# Mutating a minibinder against a bacterial ACT domain-containing protein

The target was a bacterial ACT domain-containing protein.

Target sequence: MGVSQISVFIESRPGHMSRVLESFNEARVSVRGYSASDTGDYGIVRFIVDDPDKALSVLEQMGAAATKTEVLCLRLADKPGELARIMGIMARNNINVVYSYSLISTYIAISVKDLKAAEDILRGEPVELIEQSDLVGYFDSVEAQGNAPEEGR

Starting binder sequence: SDEELDALVERDIVVPERAKRQAGGKPPQRALNAFLTEIANGRADVLREALGDEEAEEALEELEEAAAEGIDAFIKKLEKLLRRLRRRR

Folding the sequences together gives this model.
């Protein structure tokens, strides 16, 4: 369960992220969230996308080391106290958060060591678990609506 | 599940030849360890299901030890693990 995350081990150079994003766009891969950790000359960039297997294939063709893994994805309502509430639920259930980051929408990605165990515990908690099929790509949405204008005003 | 195991074996870990040549230099150990953590985390349940608890833990420890030696050693251990997993499907 959970959602797929694509992690890329990269050199920290100007333009590298832009090139990756352009390649995803050309392949019609919609980025739904990302997180970059940069420690100087190298770093890890993490992506949540609508089509993880295609994203991984694009990165392989670019010559990048990458992996697809599973992370928790929960709805993070945009109201005071929601992040604290969710992290409190993780803590009282002894779920160790390896890292976390917000997505472009009102979701949060959370890396844990044992995803199935965490999901089983969280089904008893007042949280909304998000699945990969919930992450609809921009290209699919726009084409389904025909001549809809671009998002935003 | 068998689908998760198939994906892991065939698609979910990508280390192209260019990435192996990067190891010829000395990337920061912290960055390499972070990437190896991504490979190991989130897979514990798939490996335990395929190999049993003890073998899965041993495999992850071997990968971690190999990462400390260098990316060439890590790639060799990873390929050995993937061949072992292919036999189990």
């Amino acid at each position: 369960m959970g959602v797929s995350q694509i992690s890329v081990f990269i050199e920290s150079r100007p333009g590298h992220m832009s090139r990756v994003l352009e390649s995803f766009n050309e392949a019609r891969v919609s980025v739904r969230g990302y997180s970059a950790s940069d420690t100087g000359d190298y770093g890890i960039v993490r992506f949540i996308v609508d089509d993880p297997d295609k994203a991984l294939s694009v990165l392989e063709q670019m010559g990048a080391a990458a992996t697809k893994t599973e992370v928790l994805c929960l709805r993070l309502a945009d109201k005071p106290g929601e992040l604290a509430r969710i992290m409190g639920i993780m803590a009282r259930n002894n779920i160790n958060v390896v890292y976390s980051y917000s997505l472009i929408s009102t979701y949060i990605a959370i890396s844990v060591k044992d995803l199935k165990a965490a999901e089983d515990i969280l089904r008893g908690e007042p949280v909304e678990l998000i699945e990969q099929s919930d992450l609809v790509g921009y290209f699919d949405s726009v084409e389904a609506q025909g001549n809809a204008p671009e998002e935003g005003r | 599940s068998d689908e998760e195991l198939d994906a892991l074996v065939e698609r979910d870990i990508v280390v192209p030849e260019r990435a192996k040549r990067q190891a010829g230099g000395k990337p920061p150990q912290r960055a390499l360890n972070a990437f190896l953590t991504e490979i190991a985390n989130g897979r514990a349940d798939v490996l335990r299901e395929a190999l049993g608890d003890e073998e899965a833990e041993e495999a992850l420890e071997e990968l971690e030890e190999a990462a400390a030696e260098g990316i060439d050693a890590f790639i060799k251990k990873l390929e050995k693990l993937l061949r072992r997993l292919r036999r189990r499907r």

Every structure and binding outcome described here was computed, and none was measured.

## Round 1: D12F

Binder Asp12, in helix 1, formed a salt bridge with target Lys68 and backbone hydrogen bonds with Thr67 and Lys68, but lay near the like-charged Asp53. The predicted binding outlook for D12F was neutral, and the starting design remained the template.

Phe12 found no steady contact. The binder shifted, and its Arg11 paired with target Glu60, which may have offset the loss.

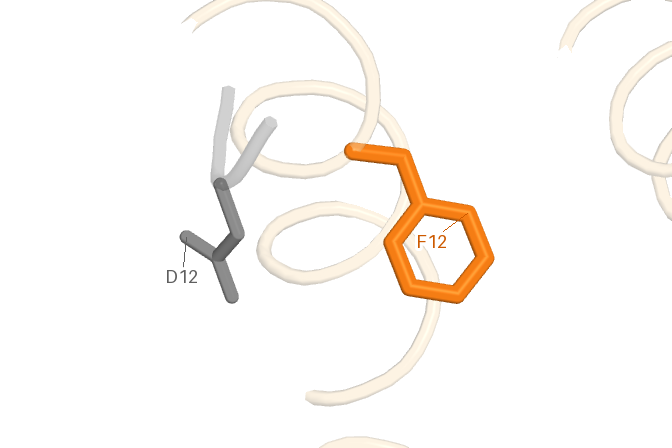
D12F, with the old binder overlaid on the new pose, the old side chain gray and the new orange; target residues, blue in close-ups, are too distant to appear. Each close-up shows one of several predicted models, with close polar atoms joined by dashes; the description keeps to bonds found in a majority of the models.

## Round 2: R11P and P27A

Binder Arg11, in helix 1, grazed target Asp53 and Leu56, while the binder's loop residue Pro27 rested against target Tyr42. With R11P and P27A in place, the binder was predicted to roughly match the template, and neither mutation was kept.

Neither new residue held a contact, and binder Asp12 lost its bonds to target Lys68. Those interactions appeared dispensable here.

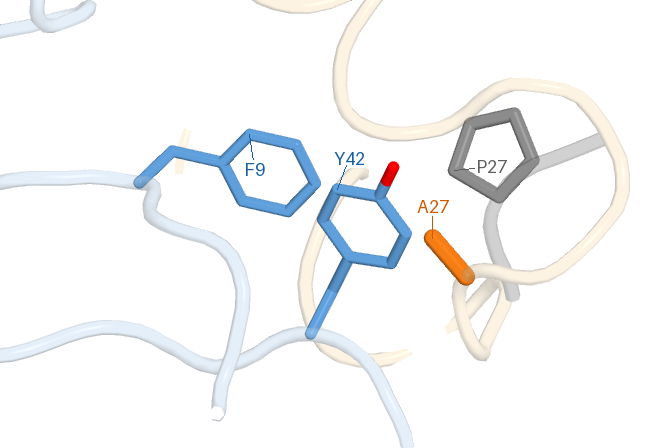
P27A, shown with target Phe9 and Tyr42.

## Round 3: I39L

Binder Ile39, in helix 2, packed against target Thr67. For the I39L variant, the modelled binding was worse, so isoleucine stayed.

The variant could not be placed on the target with confidence. Isoleucine branches closer to the backbone than leucine, so the fit against Thr67 may depend on shape as well as hydrophobicity.

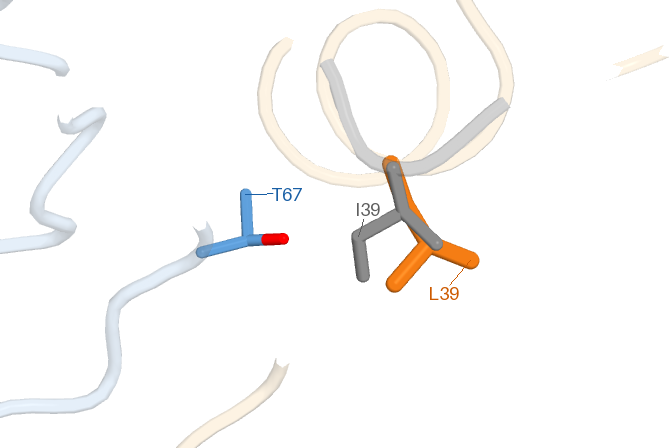
I39L, shown with target Thr67.

## Round 4: S1G and Q22I

Neither Ser1, at the binder's N-terminus, nor Gln22, in its first helix, touched the target steadily. Were the binder to take on S1G and Q22I, the expected result would be little change in binding. The template was retained.

Gly1 stayed free, while Ile22 settled against target Phe9 and Ala65. The pose shifted and binder Asp12 lost contacts with target Thr67 and Lys68, so one set of interactions may simply have replaced another.

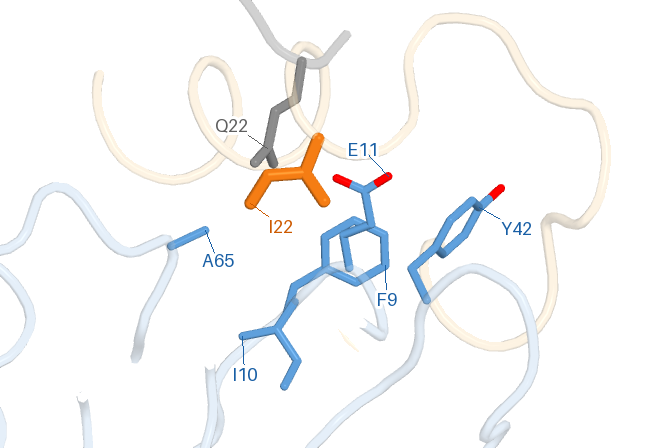
Q22I, shown with target Phe9, Ile10, Glu11, Tyr42 and Ala65.

## Round 5: R11E and D45G

Binder Arg11 brushed target Asp53 and Leu56, and binder Asp45, in helix 2, lightly touched target Asp114 and Lys116. Predicted binding after R11E and D45G was essentially unchanged, and both were set aside.

Glu11 only grazed Leu56, and Gly45 had no steady partner. In a shifted pose, binder Arg18 reached target Ala64 and Ala65 as binder Asp12 again lost contacts. Neither original charge seemed essential.

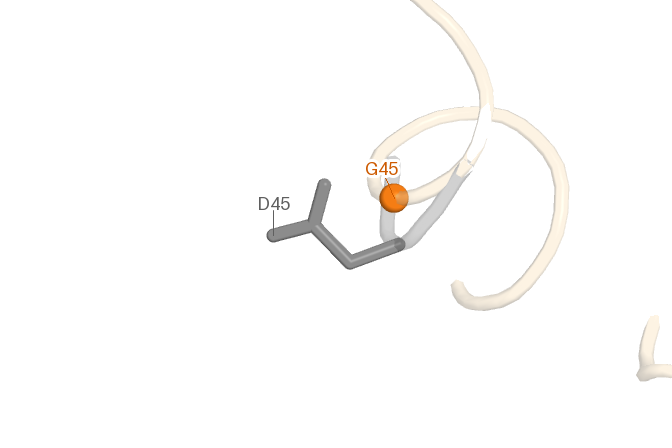
D45G, with the old binder overlaid on the new pose and no target residue near enough to draw.

## Round 6: E38A

Binder Glu38, in helix 2, hydrogen-bonded to target Gln5, Ser7 and Tyr99 and formed a salt bridge with Arg46. Carrying E38A, the binder was predicted to interact far more weakly than the template, which stood.

No reliable pose emerged. A methyl group can neither accept hydrogen bonds nor balance an arginine's charge, so the mutation probably removed a polar anchor on the target's strands.

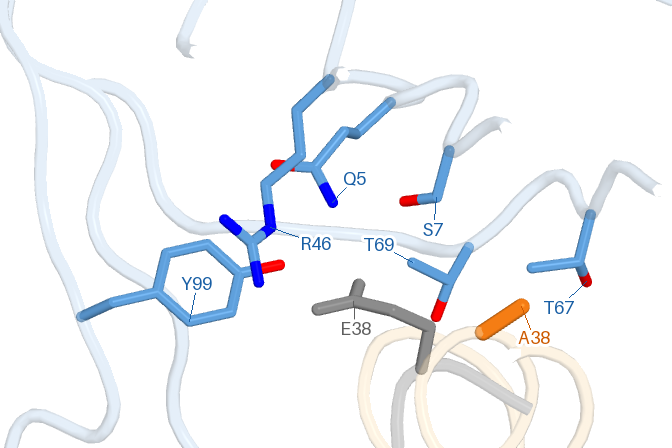
E38A, overlaid on the earlier pose, with target Gln5, Ser7, Arg46 and Tyr99 among the residues drawn.

## Round 7: P27M

Pro27, in the binder loop between helices 1 and 2, lay against target Tyr42. The computed outlook for P27M was neutral, and proline was retained.

Met27 packed against target Phe9 instead, apparently an even trade of aromatic partners. Together with the alanine in round 2, this suggested a tolerant position.

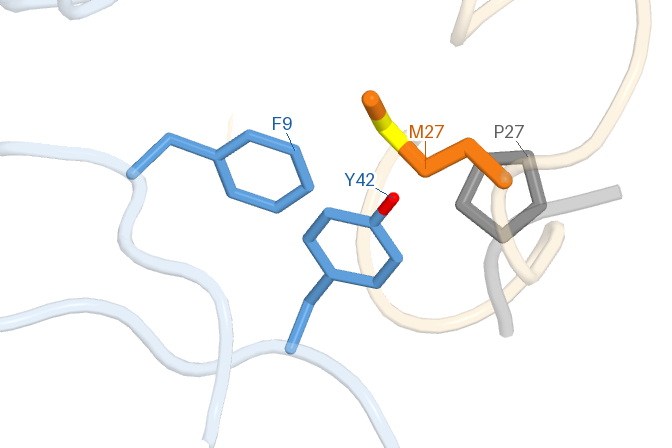
P27M, shown with target Phe9 and Tyr42.

## Round 8: D6E and A23L

Binder Asp6 and Ala23 both sat in helix 1 without a steady target contact. With D6E and A23L in place, the binder outperformed the template in predicted binding and became the new template.

Leu23 reached target Phe9, while Glu6 remained unengaged. Elsewhere, binder Arg48 gained contacts with target Lys113 and Asp114. Covering an aromatic ring with a larger hydrophobic side chain was the likelier explanation, although this round did not separate the two mutations.

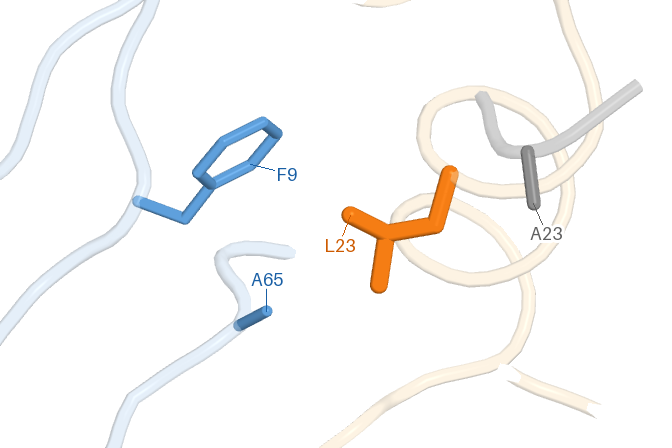
A23L, shown with target Phe9 and Ala65.

## Round 9: E38K

In the new template, binder Glu38 still bonded to target Gln5, Ser7, Tyr99 and Arg46. For the E38K variant, the interface was predicted to bind far worse, and the mutation was dropped.

The binder's placement became uncertain. Lysine would bring a positive charge toward Arg46, but alanine had also been very costly, so losing the carboxylate was probably damaging enough without any repulsion.

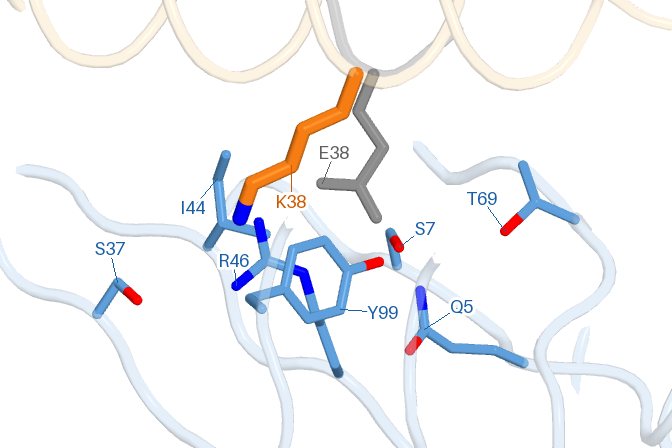
E38K, overlaid on the earlier pose, with target residues including Gln5, Ser7, Arg46 and Tyr99.

## Round 10: D12L

Binder Asp12 still paired with target Lys68 and bonded through its backbone to Thr67 and Lys68. Were the binder to adopt D12L, the predicted result would be weaker binding, so the template stayed.

Leu12 held no contact, and the pose moved, pulling binder Val14 away from target Leu56, Glu60 and Ala66. D12F had caused similar losses at no evident cost in the earlier template, so the contacts did not explain the difference.

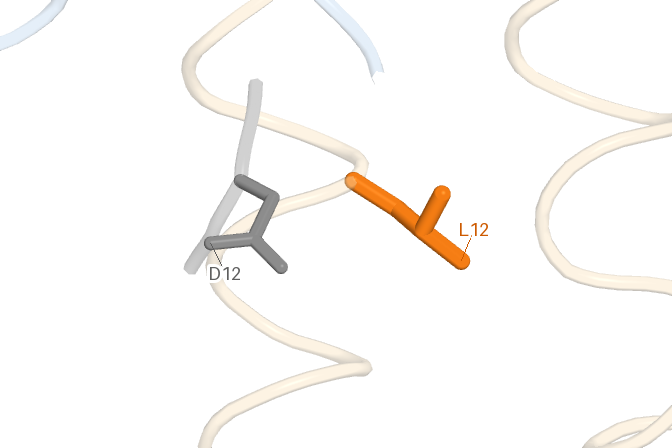
D12L, with the old binder overlaid on the new pose and no target residue within drawing range.

## Round 11: V15A

Binder Val15, in helix 1, had no steady partner on the target. Predicted binding after V15A improved, and the mutation joined D6E and A23L in the template.

Ala15 nestled against target Ala65. Target Glu60 gained a salt bridge from binder Arg11 and a hydrogen bond to its backbone from binder Arg18. Binder Asp12 gave up its backbone bonds but also escaped the like charge of target Asp53. The smaller, helix-favoring side chain may have let helix 1 seat more comfortably.

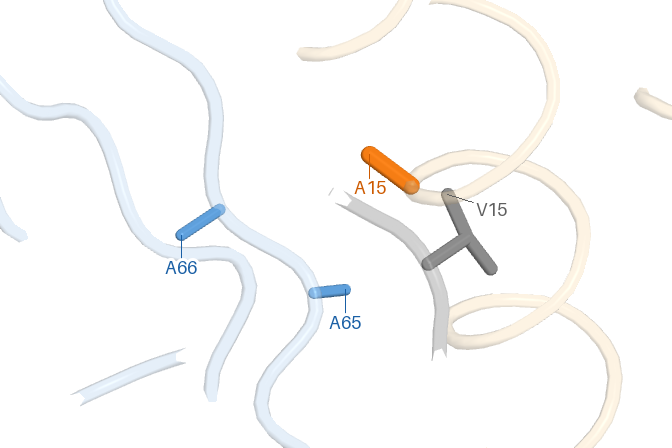
V15A, shown with target Ala65 and Ala66.

## Round 12: Q29P

Binder Gln29, in the loop just before helix 2, leaned on target Tyr42. Carrying Q29P, the binder formed a stronger modelled interaction than the template did, and the mutation was carried forward.

Pro29 touched both Tyr42 and target Phe9. Proline's ring packs well against aromatic faces, and its restricted backbone may also have steadied the entry to the helix.

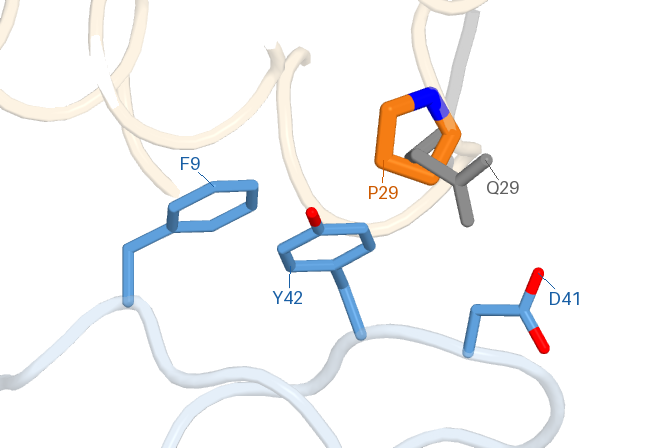
Q29P, shown with target Phe9, Asp41 and Tyr42.

## Round 13: N41R

Binder Asn41, in helix 2, made only glancing contact with target Lys113. The predicted binding outlook for N41R was negative, and asparagine stayed.

Arg41 put a positive charge close to Lys113. Binder Glu38 also lost its hydrogen bonds to target Gln5 and Tyr99, and binder Ala15 left target Ala65. Arginine's charge or bulk may have suited this spot poorly.

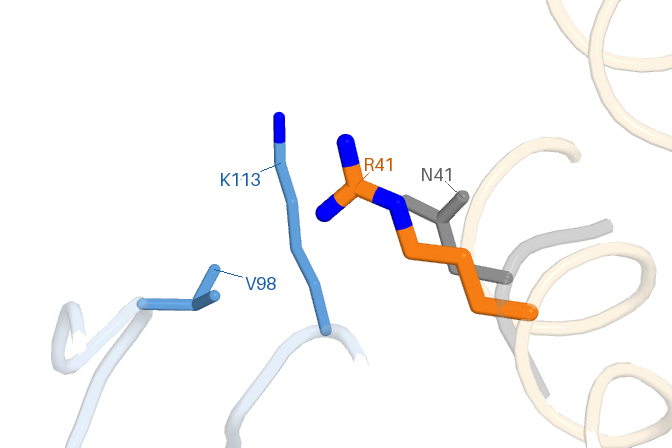
N41R, shown with target Val98 and Lys113.

## Round 14: Q22I and N41R

Binder Gln22 now hydrogen-bonded through its backbone to target Tyr42, while binder Asn41 skimmed target Lys113. With Q22I and N41R in place, the binder was predicted to underperform the template, and neither was adopted.

Ile22 packed against target Phe9 and Tyr42, and Arg41 grazed target Val98 and Lys113. Binder Ala15 and Glu38 again lost contacts. Since N41R alone had been unfavorable, it was the likelier cause, and the added packing did not rescue it.

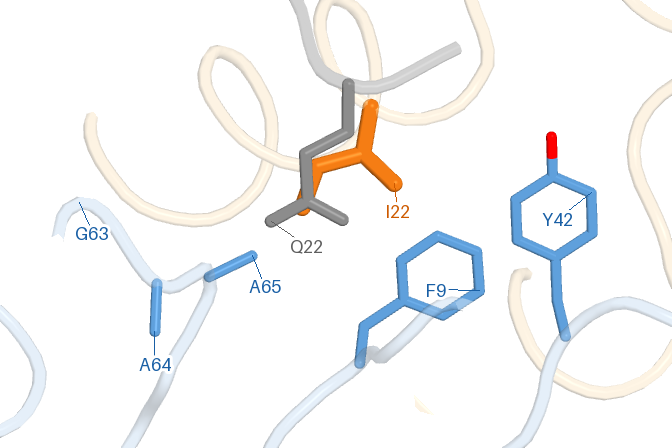
Q22I, shown with target Phe9, Tyr42, Gly63, Ala64 and Ala65.

## Round 15: A19W

Binder Ala19, in helix 1, sat against target Phe9. For the A19W variant, computed binding was far worse, and alanine was kept.

Trp19 lay against target Ala65 instead of Phe9. Binder Ala15 lost its own contact with Ala65, and binder Arg18 lost contacts with target Glu60 and Ala64. Despite some gains elsewhere, the indole was probably too large for this closely fitted helix face.

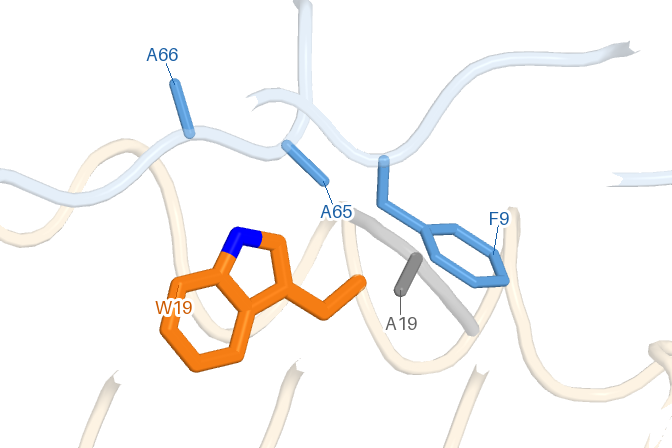
A19W, shown with target Phe9, Ala65 and Ala66.

## Round 16: N41R and K76R

Binder Asn41 lightly touched target Lys113, whereas binder Lys76, in helix 4, made no steady contact. Predicted binding after N41R and K76R was reduced, leaving the template unchanged.

Arg41 only brushed Lys113, Arg76 stayed unengaged, and binder Ala31 lost its packing with target Tyr42. These small changes explained little, but every variant containing N41R had fared worse, which pointed to that mutation.

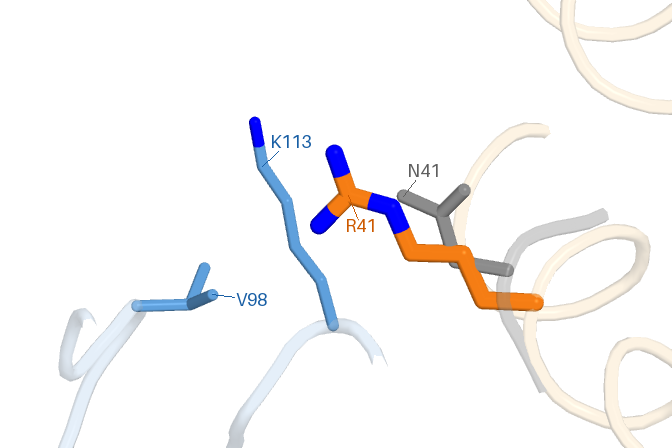
N41R in the double mutant, shown with target Val98 and Lys113.

## Round 17: L23E

Binder Leu23, in helix 1, packed against both target Phe9 and Tyr42. Carrying L23E, the binder formed a far weaker predicted interaction than the template, so leucine remained.

Glu23 kept only a faint contact with Tyr42, and binder Ala15, Arg18 and Pro29 each lost an interaction. A carboxylate is costly to bury against aromatic rings, which probably loosened the whole patch. This single mutation supported the hydrophobic role inferred for Leu23 in round 8.

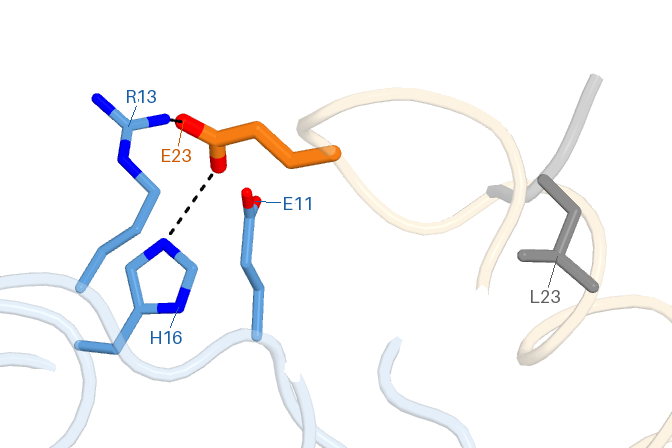
L23E, with the old binder overlaid on the new pose, shown with target Glu11, Arg13 and His16.

## Round 18: F35L

Binder Phe35, in helix 2, spread across target Ser7, Val8, Phe9, Ile44, Ala65, Ala66 and Thr67. Were the binder to take on F35L, binding would be expected to weaken, and the mutation was not kept.

Leu35 reached only Phe9, although binder Ala34 picked up Ile44. Leucine apparently could not cover the surface spanned by the broad, flat ring.

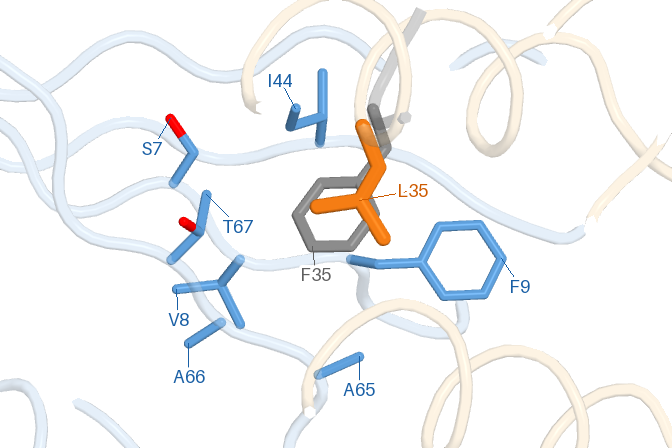
F35L, shown with target Ser7, Val8, Phe9, Ile44, Ala65, Ala66 and Thr67.

## The design carrying D6E, V15A, A23L and Q29P

The best design was the template established in round 12. It was predicted to bind far better than the starting binder, with a confidently modelled interface.

Final binder sequence: SDEELEALVERDIVAPERAKRQLGGKPPPRALNAFLTEIANGRADVLREALGDEEAEEALEELEEAAAEGIDAFIKKLEKLLRRLRRRR

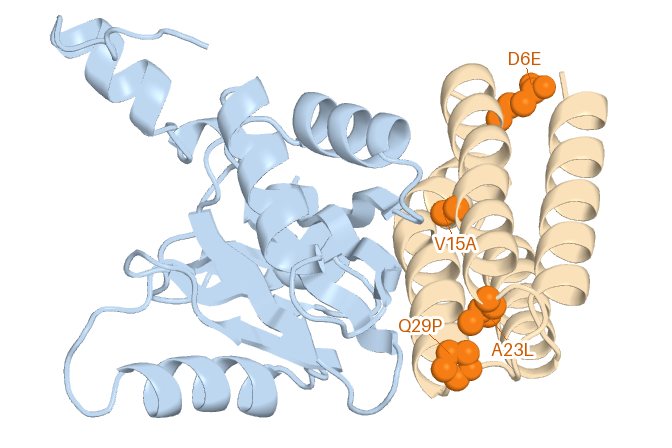
The final complex, with the target pale blue, the binder pale orange and the side chains that differ from the start as orange spheres.

## What the predictions favored

On binder helix 2, the predictions favored a carboxylate at position 38, facing target Gln5, Ser7, Arg46 and Tyr99. Beside it they preferred the aromatic ring of Phe35 across the target's strands and the beta-branched Ile39 against target Thr67.

Around target Phe9 and Tyr42, they favored nonpolar side chains, notably binder Leu23 and Pro29. Small residues did best at binder positions 15 and 19, where helix 1 met target Ala65 and Phe9. Binder Arg18 lay along target Glu60 and Gly63 to Ala65, and binder Arg48 and Glu64 formed salt bridges with target Asp114 and Lys113, respectively, but no mutation tested their contributions.

The predictions argued against removing or reversing the charge at binder position 38, and against tryptophan at 19, glutamate at 23, arginine at 41 and leucine at 35 or 39. Hydrophobic replacements at position 12 brought no predicted benefit, while positions 1, 11, 27 and 45 tolerated the changes tried in the starting design.